Scientist: Which surface does this 72-residue minibinder cover on its target, a NusG-like N-terminal domain-containing protein from Gammaproteobacteria?

The target sequence is: MFDDRKKWFQIYTQPHAEKKLNRKLEALGFTSYLPLRRLTRQWSDRVKVVEEPAFKSYLFAKLLPEEMRLAERLSEFSFFVSYDGGDNGHGKVFPNITDQDIEQIEAVLQAFPEALMYEDRRLKKGAQVVIREGSLKGYRGALLADATDNKVALALQGLSQSLVITVPVELLDQELQAQP

The starting binder is: EVWIVEMEEYEVEEGYYHLVGLKKRDDGTTFWSGKVMKVSPDPDDDPYDDYDTELLEEFYEDTKEEVLERLQ

A model of the two together, with the target as the first chain:
């Protein structure tokens, strides 16, 4: 049965291949999204704004099954991110990534252009906080316990990954909510 | 079927990467992959630091430690 419903997948790329893979996917007519951070760099005798992947070696694509098979053939492609989800201990399960998850990444990068994404297993999360003001007012996150500059991890629902931003302490409210 | 559970990437020299991946089979057993990749600037594109990638070596071992030892 054919329908127009595509699903979001996260793709792991070969090293430094994120931009090239993103362009190849777009050239094939596929929907893709490469989260980019913006940095200011010195370039010879001027300052230049550069864009680099916010999450090294990852990008997103919204694909039909046949488009997945074509994407897998590109030399810059490595694998689709998946989890082991079966009760038999061995079923391959793709993350449930929604349009809203992608929109969240976009909104955070708009507000915090230098934000980086990390796998949650690499973060030491501490107290829960809520952003009090600004374009991300109401966003909930966890302070990074080993950081000295009020870094907050904003979890991406459906993924085991977070965007990390630096937020002045006066713009954060600490929650007393017990963790499950 | 085989799928990748996690991947670690190490730049060991400028332009040379070691990739260490945990892979899982349908029967629940795991094994590890090791890859050596050469990454060089793509001569046709300057604005995005485009890169060419070349797989130099790929091998498999039962443990991460065996992959790391072989990569040395």
């Amino acid at each position: 049965m054919f329908d127009d419903r595509k699903k979001w997948f996260q793709i792991y790329t070969q090293p430094h291949a994120e931009k090239k893979l993103n362009r190849k996917l777009e050239a094939l007519g596929f929907t893709s999204y490469l989260p980019l951070r913006r940095l200011t760099r010195q370039w010879s005798d001027r300052v230049k704004v550069v864009e680099e992947p916010a999450f090294k070696s990852y990008l997103f694509a919204k694909l039909l099954p046949e488009e997945m098979r074509l994407a897998e053939r590109l030399s810059e492609f490595s694998f689709f991110v998946s989890y082991d989800g079966g009760d038999n201990g061995h079923g391959k399960v793709f993350p449930n990534i929604t349009d809203q998850d992608i929109e969240q990444i976009e909104a955070v990068l708009q507000a915090f252009p230098e934000a980086l994404m990390y796998e949650d297993r690499r973060l030491k999360k501490g107290a829960q906080v809520v952003i009090r003001e600004g374009s991300l007012k109401g966003y909930r996150g966890a302070l990074l316990a080993d950081a000295t500059d009020n870094k907050v991890a904003l979890a991406l629902q459906g993924l085991s990954q977070s965007l990390v931003i630096t937020v002045p302490v006066e713009l954060l409210d600490q929650e007393l909510q017990a963790q499950p | 079927e085989v799928w990748i559970v996690e991947m670690e990437e190490y730049e060991v020299e400028e332009g040379y990467y070691h990739l260490v991946g945990l892979k899982k089979r349908d029967d629940g057993t795991t094994f590890w992959s090791g890859k050596v990749m050469k990454v060089s600037p793509d001569p046709d594109d300057d604005p995005y630091d485009d890169y060419d990638t070349e797989l130099l070596e790929e091998f498999y071992e039962d443990t991460k430690e065996e992959v790391l030892e072989r990569l040395q």

Colleague: It covers the target's loop from Gln14 to Ala17, the strand residues Tyr12 and Phe79, a basic helix carrying Lys19, Lys20 and Arg23, and loop residues around Asp84 and Lys92. All structures and binding outcomes here are computed, not measured. Each mutant is built from the best design so far, the parent, and compared with it.

Scientist: Which direction does affinity move with the binder edits Asp45→Trp + Tyr51→Arg?

Colleague: Sharply downward, in the prediction. Binder Tyr51 rests against target His16 and makes a backbone hydrogen bond with target Lys20, while binder Asp45 has no lasting contact. The mutant cannot be placed reliably. Arginine may suit that basic helix poorly, though either edit could be responsible.

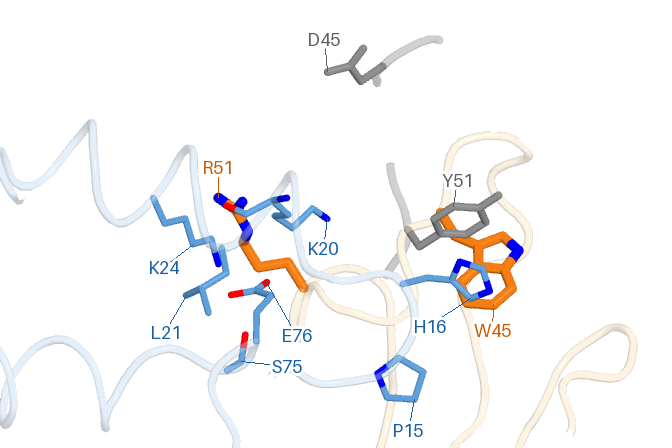
Tyr51→Arg + Asp45→Trp are laid onto the parent's pose, with old side chains gray, new ones orange and target residues, including His16 and Lys20, blue. Only one of the repeated predictions is pictured each time, with dashes for its possible hydrogen bonds; the text follows the consensus of the predictions, so the two can differ.

Scientist: Is Glu8→Asp + Leu19→Ile favourable or unfavourable for binding?

Colleague: Unfavourable, as modelled. Binder Leu19 lies against target Pro15, and binder Glu8 has no regular partner. Isoleucine branches closer to the backbone and might fit the proline less well, but the mutant's placement is too uncertain to tell.

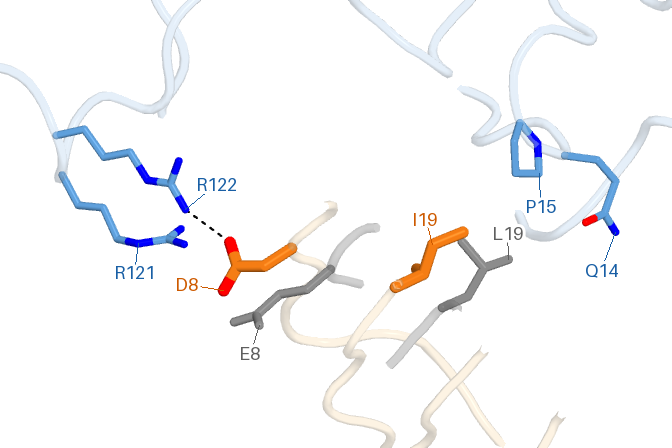
Leu19→Ile + Glu8→Asp are shown with target Gln14, Pro15, Arg121 and Arg122.

Scientist: What's the verdict on Trp3→Tyr + Lys23→Arg + Lys24→Gln + Thr53→Ala?

Colleague: Unfavourable, with much weaker predicted binding. In the parent, Trp3 covers target Gly91 and Lys92, binder Lys24 pairs with target Asp84, and binder Thr53 meets target Gln14. No convincing complex emerges. Shrinking two contacting side chains while removing a paired charge may weaken several places at once.

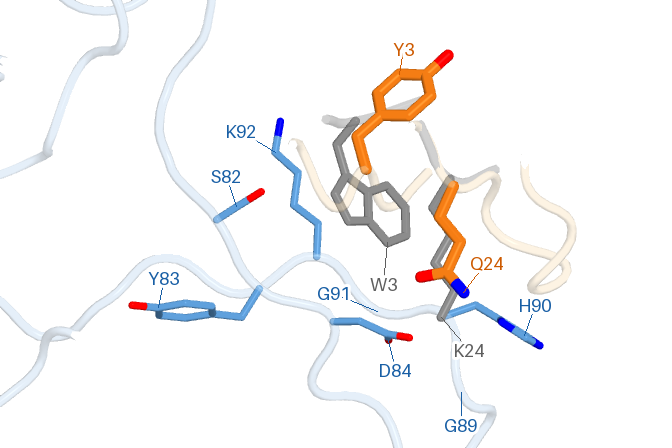
Trp3→Tyr + Lys24→Gln are laid onto the parent's pose near target Asp84, Gly91 and Lys92.

Scientist: Good or bad for binding: Trp3→Ala + Tyr17→Ile?

Colleague: Bad, by the prediction. Binder Tyr17 lies across target Pro15 and His16 and hydrogen-bonds to the histidine. Isoleucine has neither ring nor hydroxyl, and alanine offers little of the surface of binder Trp3. Both losses could matter, although the mutant has no dependable structure to inspect.

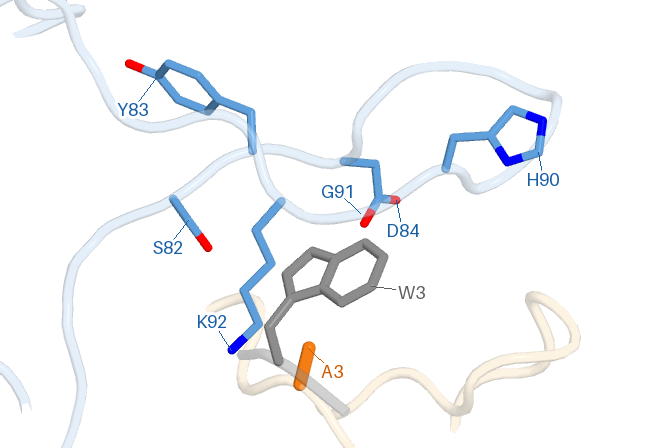
Trp3→Ala is shown with target Tyr83, Asp84, Gly91 and Lys92.

Scientist: What outcome is expected for Glu6→Arg + Met37→Trp relative to the parent?

Colleague: Likely improved, so this becomes the parent. Binder Met37 meets only target Gln14, whereas tryptophan spreads over Gln14, Pro15, Ser75 and Glu76 and hydrogen-bonds to the Pro15 backbone. The binder shifts, its Thr53 gaining a backbone hydrogen bond with target Lys20, while salt bridges to target Lys56 and Asp84 disappear. The broad indole ring is the plausible cause, since binder Arg6 holds no steady contact, but the edits are not separated.

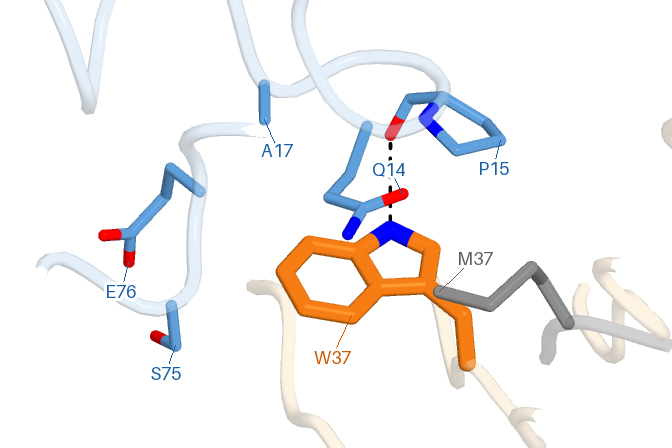
Met37→Trp is shown with target Gln14, Pro15, Ser75 and Glu76.

Scientist: How does predicted affinity change with Leu19→Glu + Thr53→Asn?

Colleague: It falls. Binder position 19 gives up target Pro15 and only grazes Tyr12, while binder position 53 trades hydrogen bonds with target Lys20 for one to the Pro15 backbone. As the binder moves, its Trp37 loses its own bond to that backbone, along with target Ser75 and Glu76. A new salt bridge from binder Glu8 to target Arg121 apparently does not compensate.

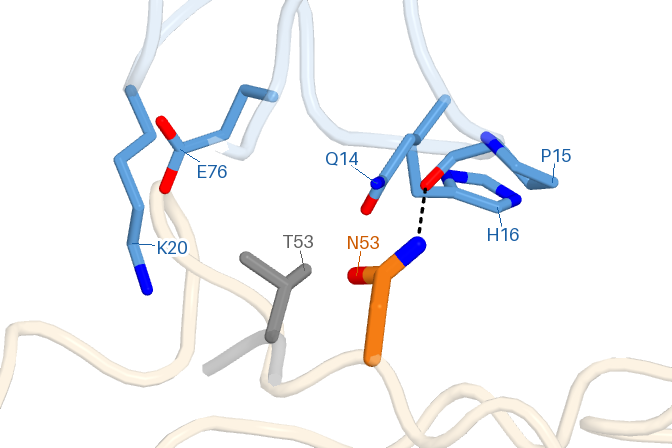
Thr53→Asn is shown with target Gln14, Pro15, His16 and Lys20.

Scientist: Which way does affinity go with Asp52→Asn + Thr53→Asn?

Colleague: Downward, as computed. Binder position 52 has no stable contact before or after, and Asn53 merely brushes target His16 where threonine bonds to target Lys20. The binder also shifts, taking its Trp3, Ile4 and Tyr17 off target Lys92, Phe79 and Pro15 respectively, which may outweigh the new polar contacts at binder Glu9.

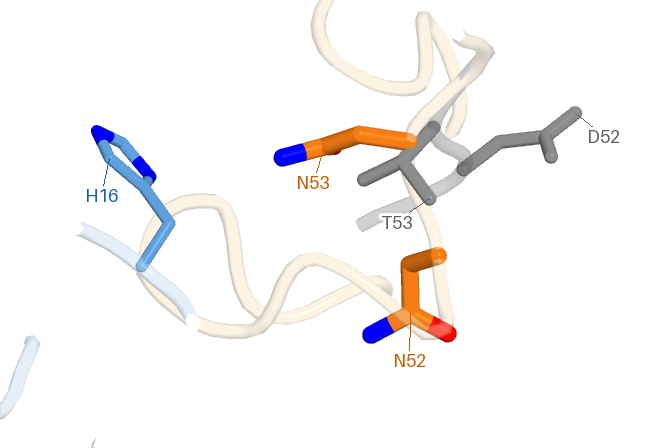
Thr53→Asn + Asp52→Asn are shown with target His16, the parent laid onto the new pose.

Scientist: Would Lys35→Tyr + Tyr48→Pro be favourable or unfavourable?

Colleague: Unfavourable, in the model. Binder Tyr48 touches target Val50 and makes a backbone hydrogen bond with target Lys19. Proline, which constrains the loop and has no backbone NH, keeps neither contact. Binder position 35 loses a faint contact with target Gln14, and binder Trp37 again slips from Ser75 and Glu76 on the target. Either edit might cause that movement.

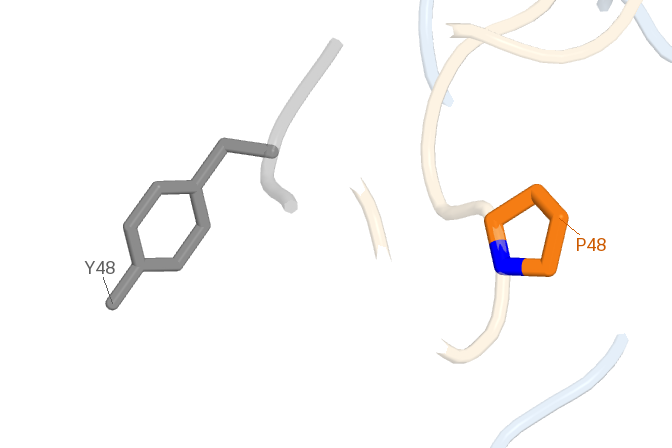
Tyr48→Pro is shown with the parent laid onto the new pose and no target residue close enough to draw.

Scientist: And the verdict on Glu1→Val + Tyr17→Arg + Tyr48→Trp + Asp50→Pro?

Colleague: Unfavourable, with far weaker binding predicted. The binder loses the Tyr17 ring over target Pro15 and His16, and the Asp50 charge that pairs with target Lys19. Its Tyr48 also contacts that lysine, while its Glu1 is unengaged in this parent. No trustworthy placement results, perhaps partly because a less acidic binder suits the basic helix poorly.

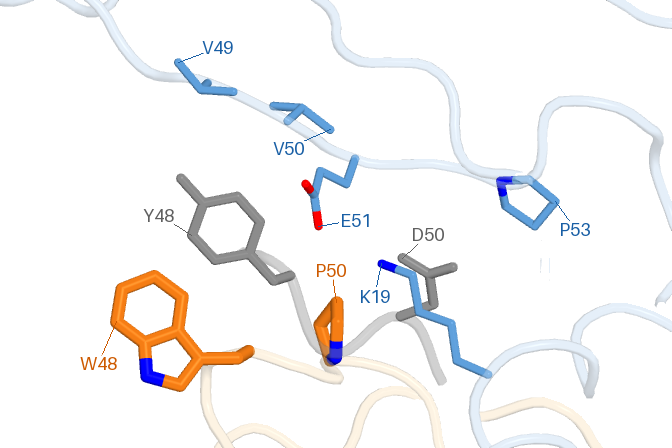
Tyr48→Trp + Asp50→Pro are laid onto the parent's pose near target Lys19 and Val50.

Scientist: Good or bad: Met7→Gln + Trp37→Tyr + Tyr48→Asp + Glu61→Ala?

Colleague: Bad for modelled binding. Binder Gln7 still meets target Phe79, and binder position 61 stays free. Binder Tyr37 keeps target Gln14 and Pro15 and hydrogen-bonds to the glutamine, but misses Ser75, Glu76 and the Pro15 backbone bond. Binder Asp48 only skims target Lys19 and Lys48. The reduced aromatic surface is a possible explanation.

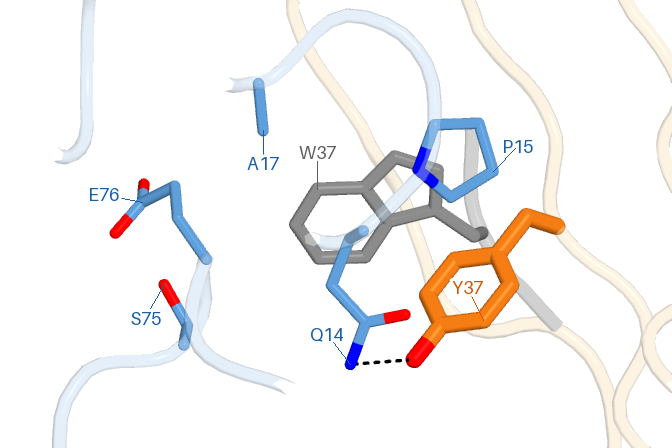
Trp37→Tyr is shown with target Gln14, Pro15, Ser75 and Glu76.

Scientist: Against the parent, what is expected of Val20→Ile + Thr53→Asn?

Colleague: Binding is likely impaired. Binder position 20 has no steady partner either way. Binder Asn53 exchanges target Lys20 for the Pro15 backbone, while binder Trp37 loses that backbone bond and its reach to target Ser75 and Glu76. The asparagine and tryptophan may be competing for the same carbonyl oxygen.

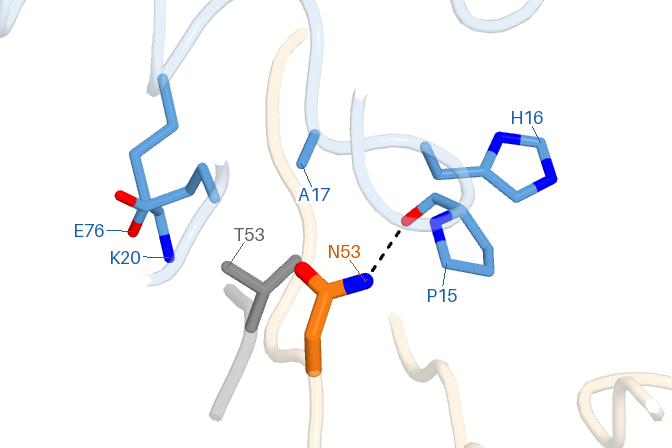
Thr53→Asn is shown with target Pro15, His16, Lys20 and Glu76.

Scientist: Describe the change in predicted affinity from Tyr17→Trp + Trp37→Met.

Colleague: It drops. Binder Trp17 still covers target Pro15 and His16 but lacks tyrosine's hydrogen bond, and binder Met37 retreats to target Gln14 alone. Binder Thr53 also loses its backbone bond with target Lys20. This fits a preference for tryptophan at binder position 37, without isolating it.

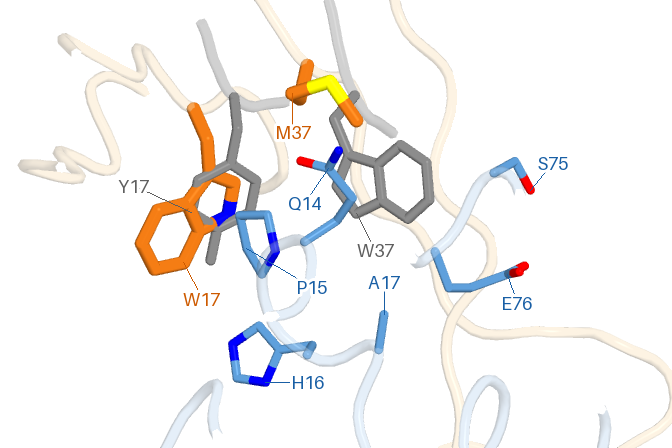
Trp37→Met + Tyr17→Trp are shown with target Gln14, Pro15 and His16.

Scientist: Where does affinity move with Trp37→Val + Val39→Leu + Pro47→Trp + Asp50→Gln?

Colleague: Steeply downward, by computation. No reliable complex appears. Valine is probably too small to replace binder Trp37 over target Gln14 and Pro15, and glutamine cannot keep the salt bridge to target Lys19. Changing binder Val39, beside target His16, or the binder's unengaged Pro47 could add to the cost.

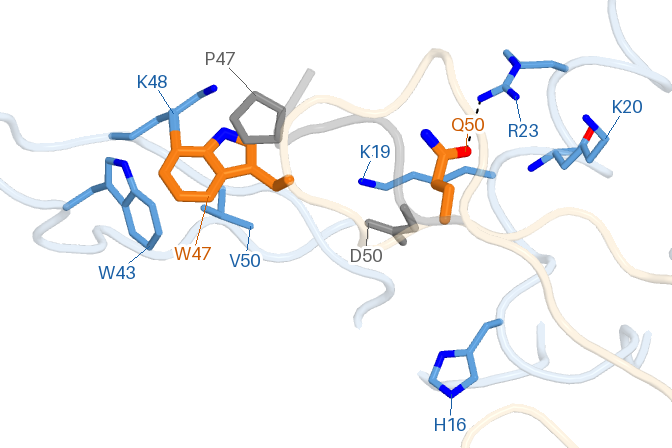
Asp50→Gln + Pro47→Trp are shown with target His16, Lys19, Lys20 and Arg23.

Scientist: Is Ile4→Thr + Leu19→Glu + Thr53→Asn + Glu61→Lys favourable or unfavourable?

Colleague: Favourable in the prediction, and all four edits pass into the new parent. Binder Thr4 keeps target Phe79, binder Glu19 stays against target Pro15, and binder Asn53 leaves target Lys20 to hydrogen-bond with both Gln14 and the Pro15 backbone. Binder Trp37 again gives up some contacts. Leu19→Glu + Thr53→Asn alone fares worse on the same parent, so Ile4→Thr, Glu61→Lys or both seem to tip the balance. Their own contacts don't explain how, and binder Lys61 has no steady partner.

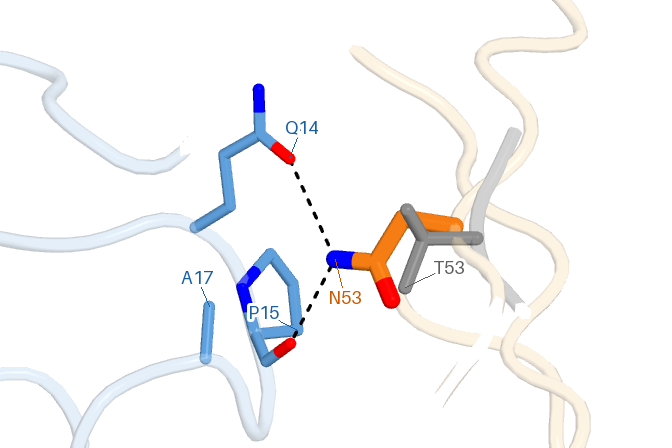
Thr53→Asn is shown with target Gln14, Pro15 and Ala17, the earlier parent laid onto the new pose.

Scientist: What's the verdict on Val20→Ile + Asn53→Thr?

Colleague: Unfavourable, with weaker computed binding. Threonine only grazes target Gln14 and Pro15, losing the hydrogen bonds of the longer amide. That suggests asparagine helps in this setting, though binder Ile20, still without a target partner, could have an indirect cost.

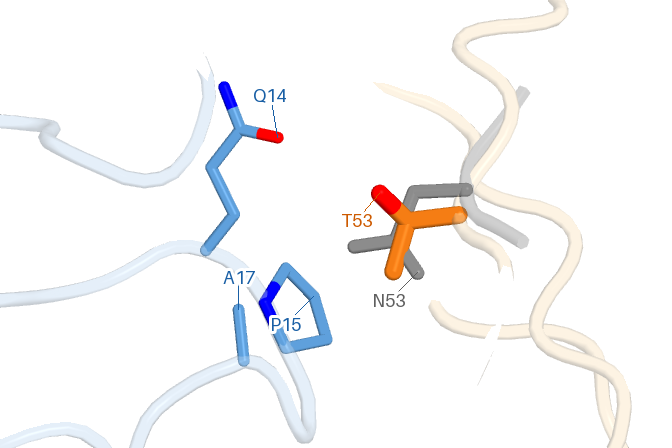
Asn53→Thr is shown with target Gln14, Pro15 and Ala17.

Scientist: Good or bad for binding: Glu9→Gln + Lys23→Gln?

Colleague: Good, as predicted, making this the parent. Binder Gln9 keeps glutamate's contact with target Pro15 and hydrogen bond to Ser57, and adds a bond to target Tyr12. Binder Glu19 now bonds to that tyrosine too, although binder Glu8 loses its salt bridge to target Arg121. An amide can donate as well as accept hydrogen bonds, which may suit this network. Binder Gln23 has no lasting contact, but may still contribute.

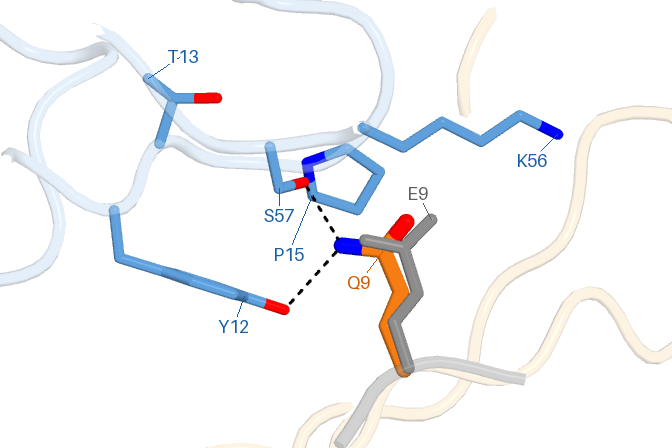
Glu9→Gln is shown with target Tyr12, Pro15, Lys56 and Ser57.

Scientist: What is the expected outcome of Tyr17→Trp + Tyr48→Lys relative to that parent?

Colleague: Likely impaired. Binder Trp17 keeps target Pro15 but loses His16, and binder position 48 loses a marginal contact with target Lys19. The binder's Tyr51 and Asp50 also let go of target His16 and Arg23 respectively. The missing hydroxyl at binder position 17, or added positive charge near the basic helix, could be responsible.

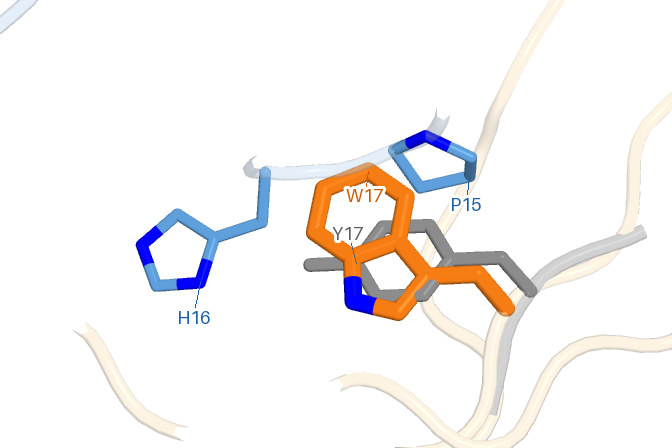
Tyr17→Trp is shown with target Pro15 and His16.

Scientist: What happens to predicted affinity with Trp3→Asp + Gln9→Phe?

Colleague: It falls a long way. In the parent, Trp3 spans target Ser82, Tyr83, Asp84 and Lys92, so aspartate would remove a broad ring and put one acid near another. Phenylalanine cannot make binder Gln9's hydrogen bonds to target Tyr12 and Ser57. Both explanations are inferences, since the mutant's position is unresolved.

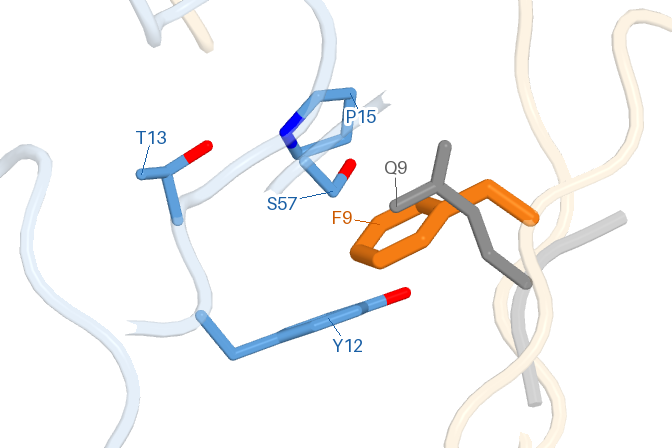
Gln9→Phe is shown with target Tyr12, Thr13, Pro15 and Ser57.

Scientist: Which design comes out best overall?

Colleague: The one carrying Ile4→Thr + Glu6→Arg + Glu9→Gln + Leu19→Glu + Lys23→Gln + Met37→Trp + Thr53→Asn + Glu61→Lys. It is predicted to bind far better than the start, with a confidently modelled interface.

Its sequence is: EVWTVRMEQYEVEEGYYHEVGLQKRDDGTTFWSGKVWKVSPDPDDDPYDDYDNELLEEFYKDTKEEVLERLQ

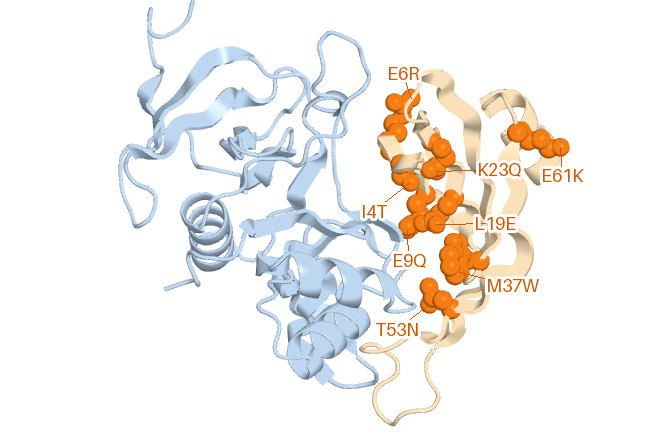
The whole final complex is shown with the target pale blue, the binder pale orange and side chains that differ from the start as orange spheres.

Scientist: So what does this target want from a binder?

Colleague: The predictions favour surrounding the target's Gln14, Pro15 and His16 with rings and hydrogen bonds, supplied by binder Trp37, Tyr17 and Tyr51 with Val39 alongside. Binder Asn53 appears useful where it bonds to both target Gln14 and the Pro15 backbone, but that depends on the accompanying edits. Polar binder Gln9 and Glu19 engage target Tyr12, binder Thr4 and Met7 cover target Phe79, and the broad binder Trp3 lies over the loop around target Tyr83. Charges complement each other too, with binder Asp49 and Asp50 facing target Lys19 and Arg23, and binder Lys24 facing target Asp84.

The predictions argue against smaller side chains at binder positions 3 and 37, replacing its Tyr17 or Tyr51, removing its Asp50 charge, or putting a nonpolar ring at its position 9. Every mutant combines edits, so these preferences are better supported as a pattern than one by one.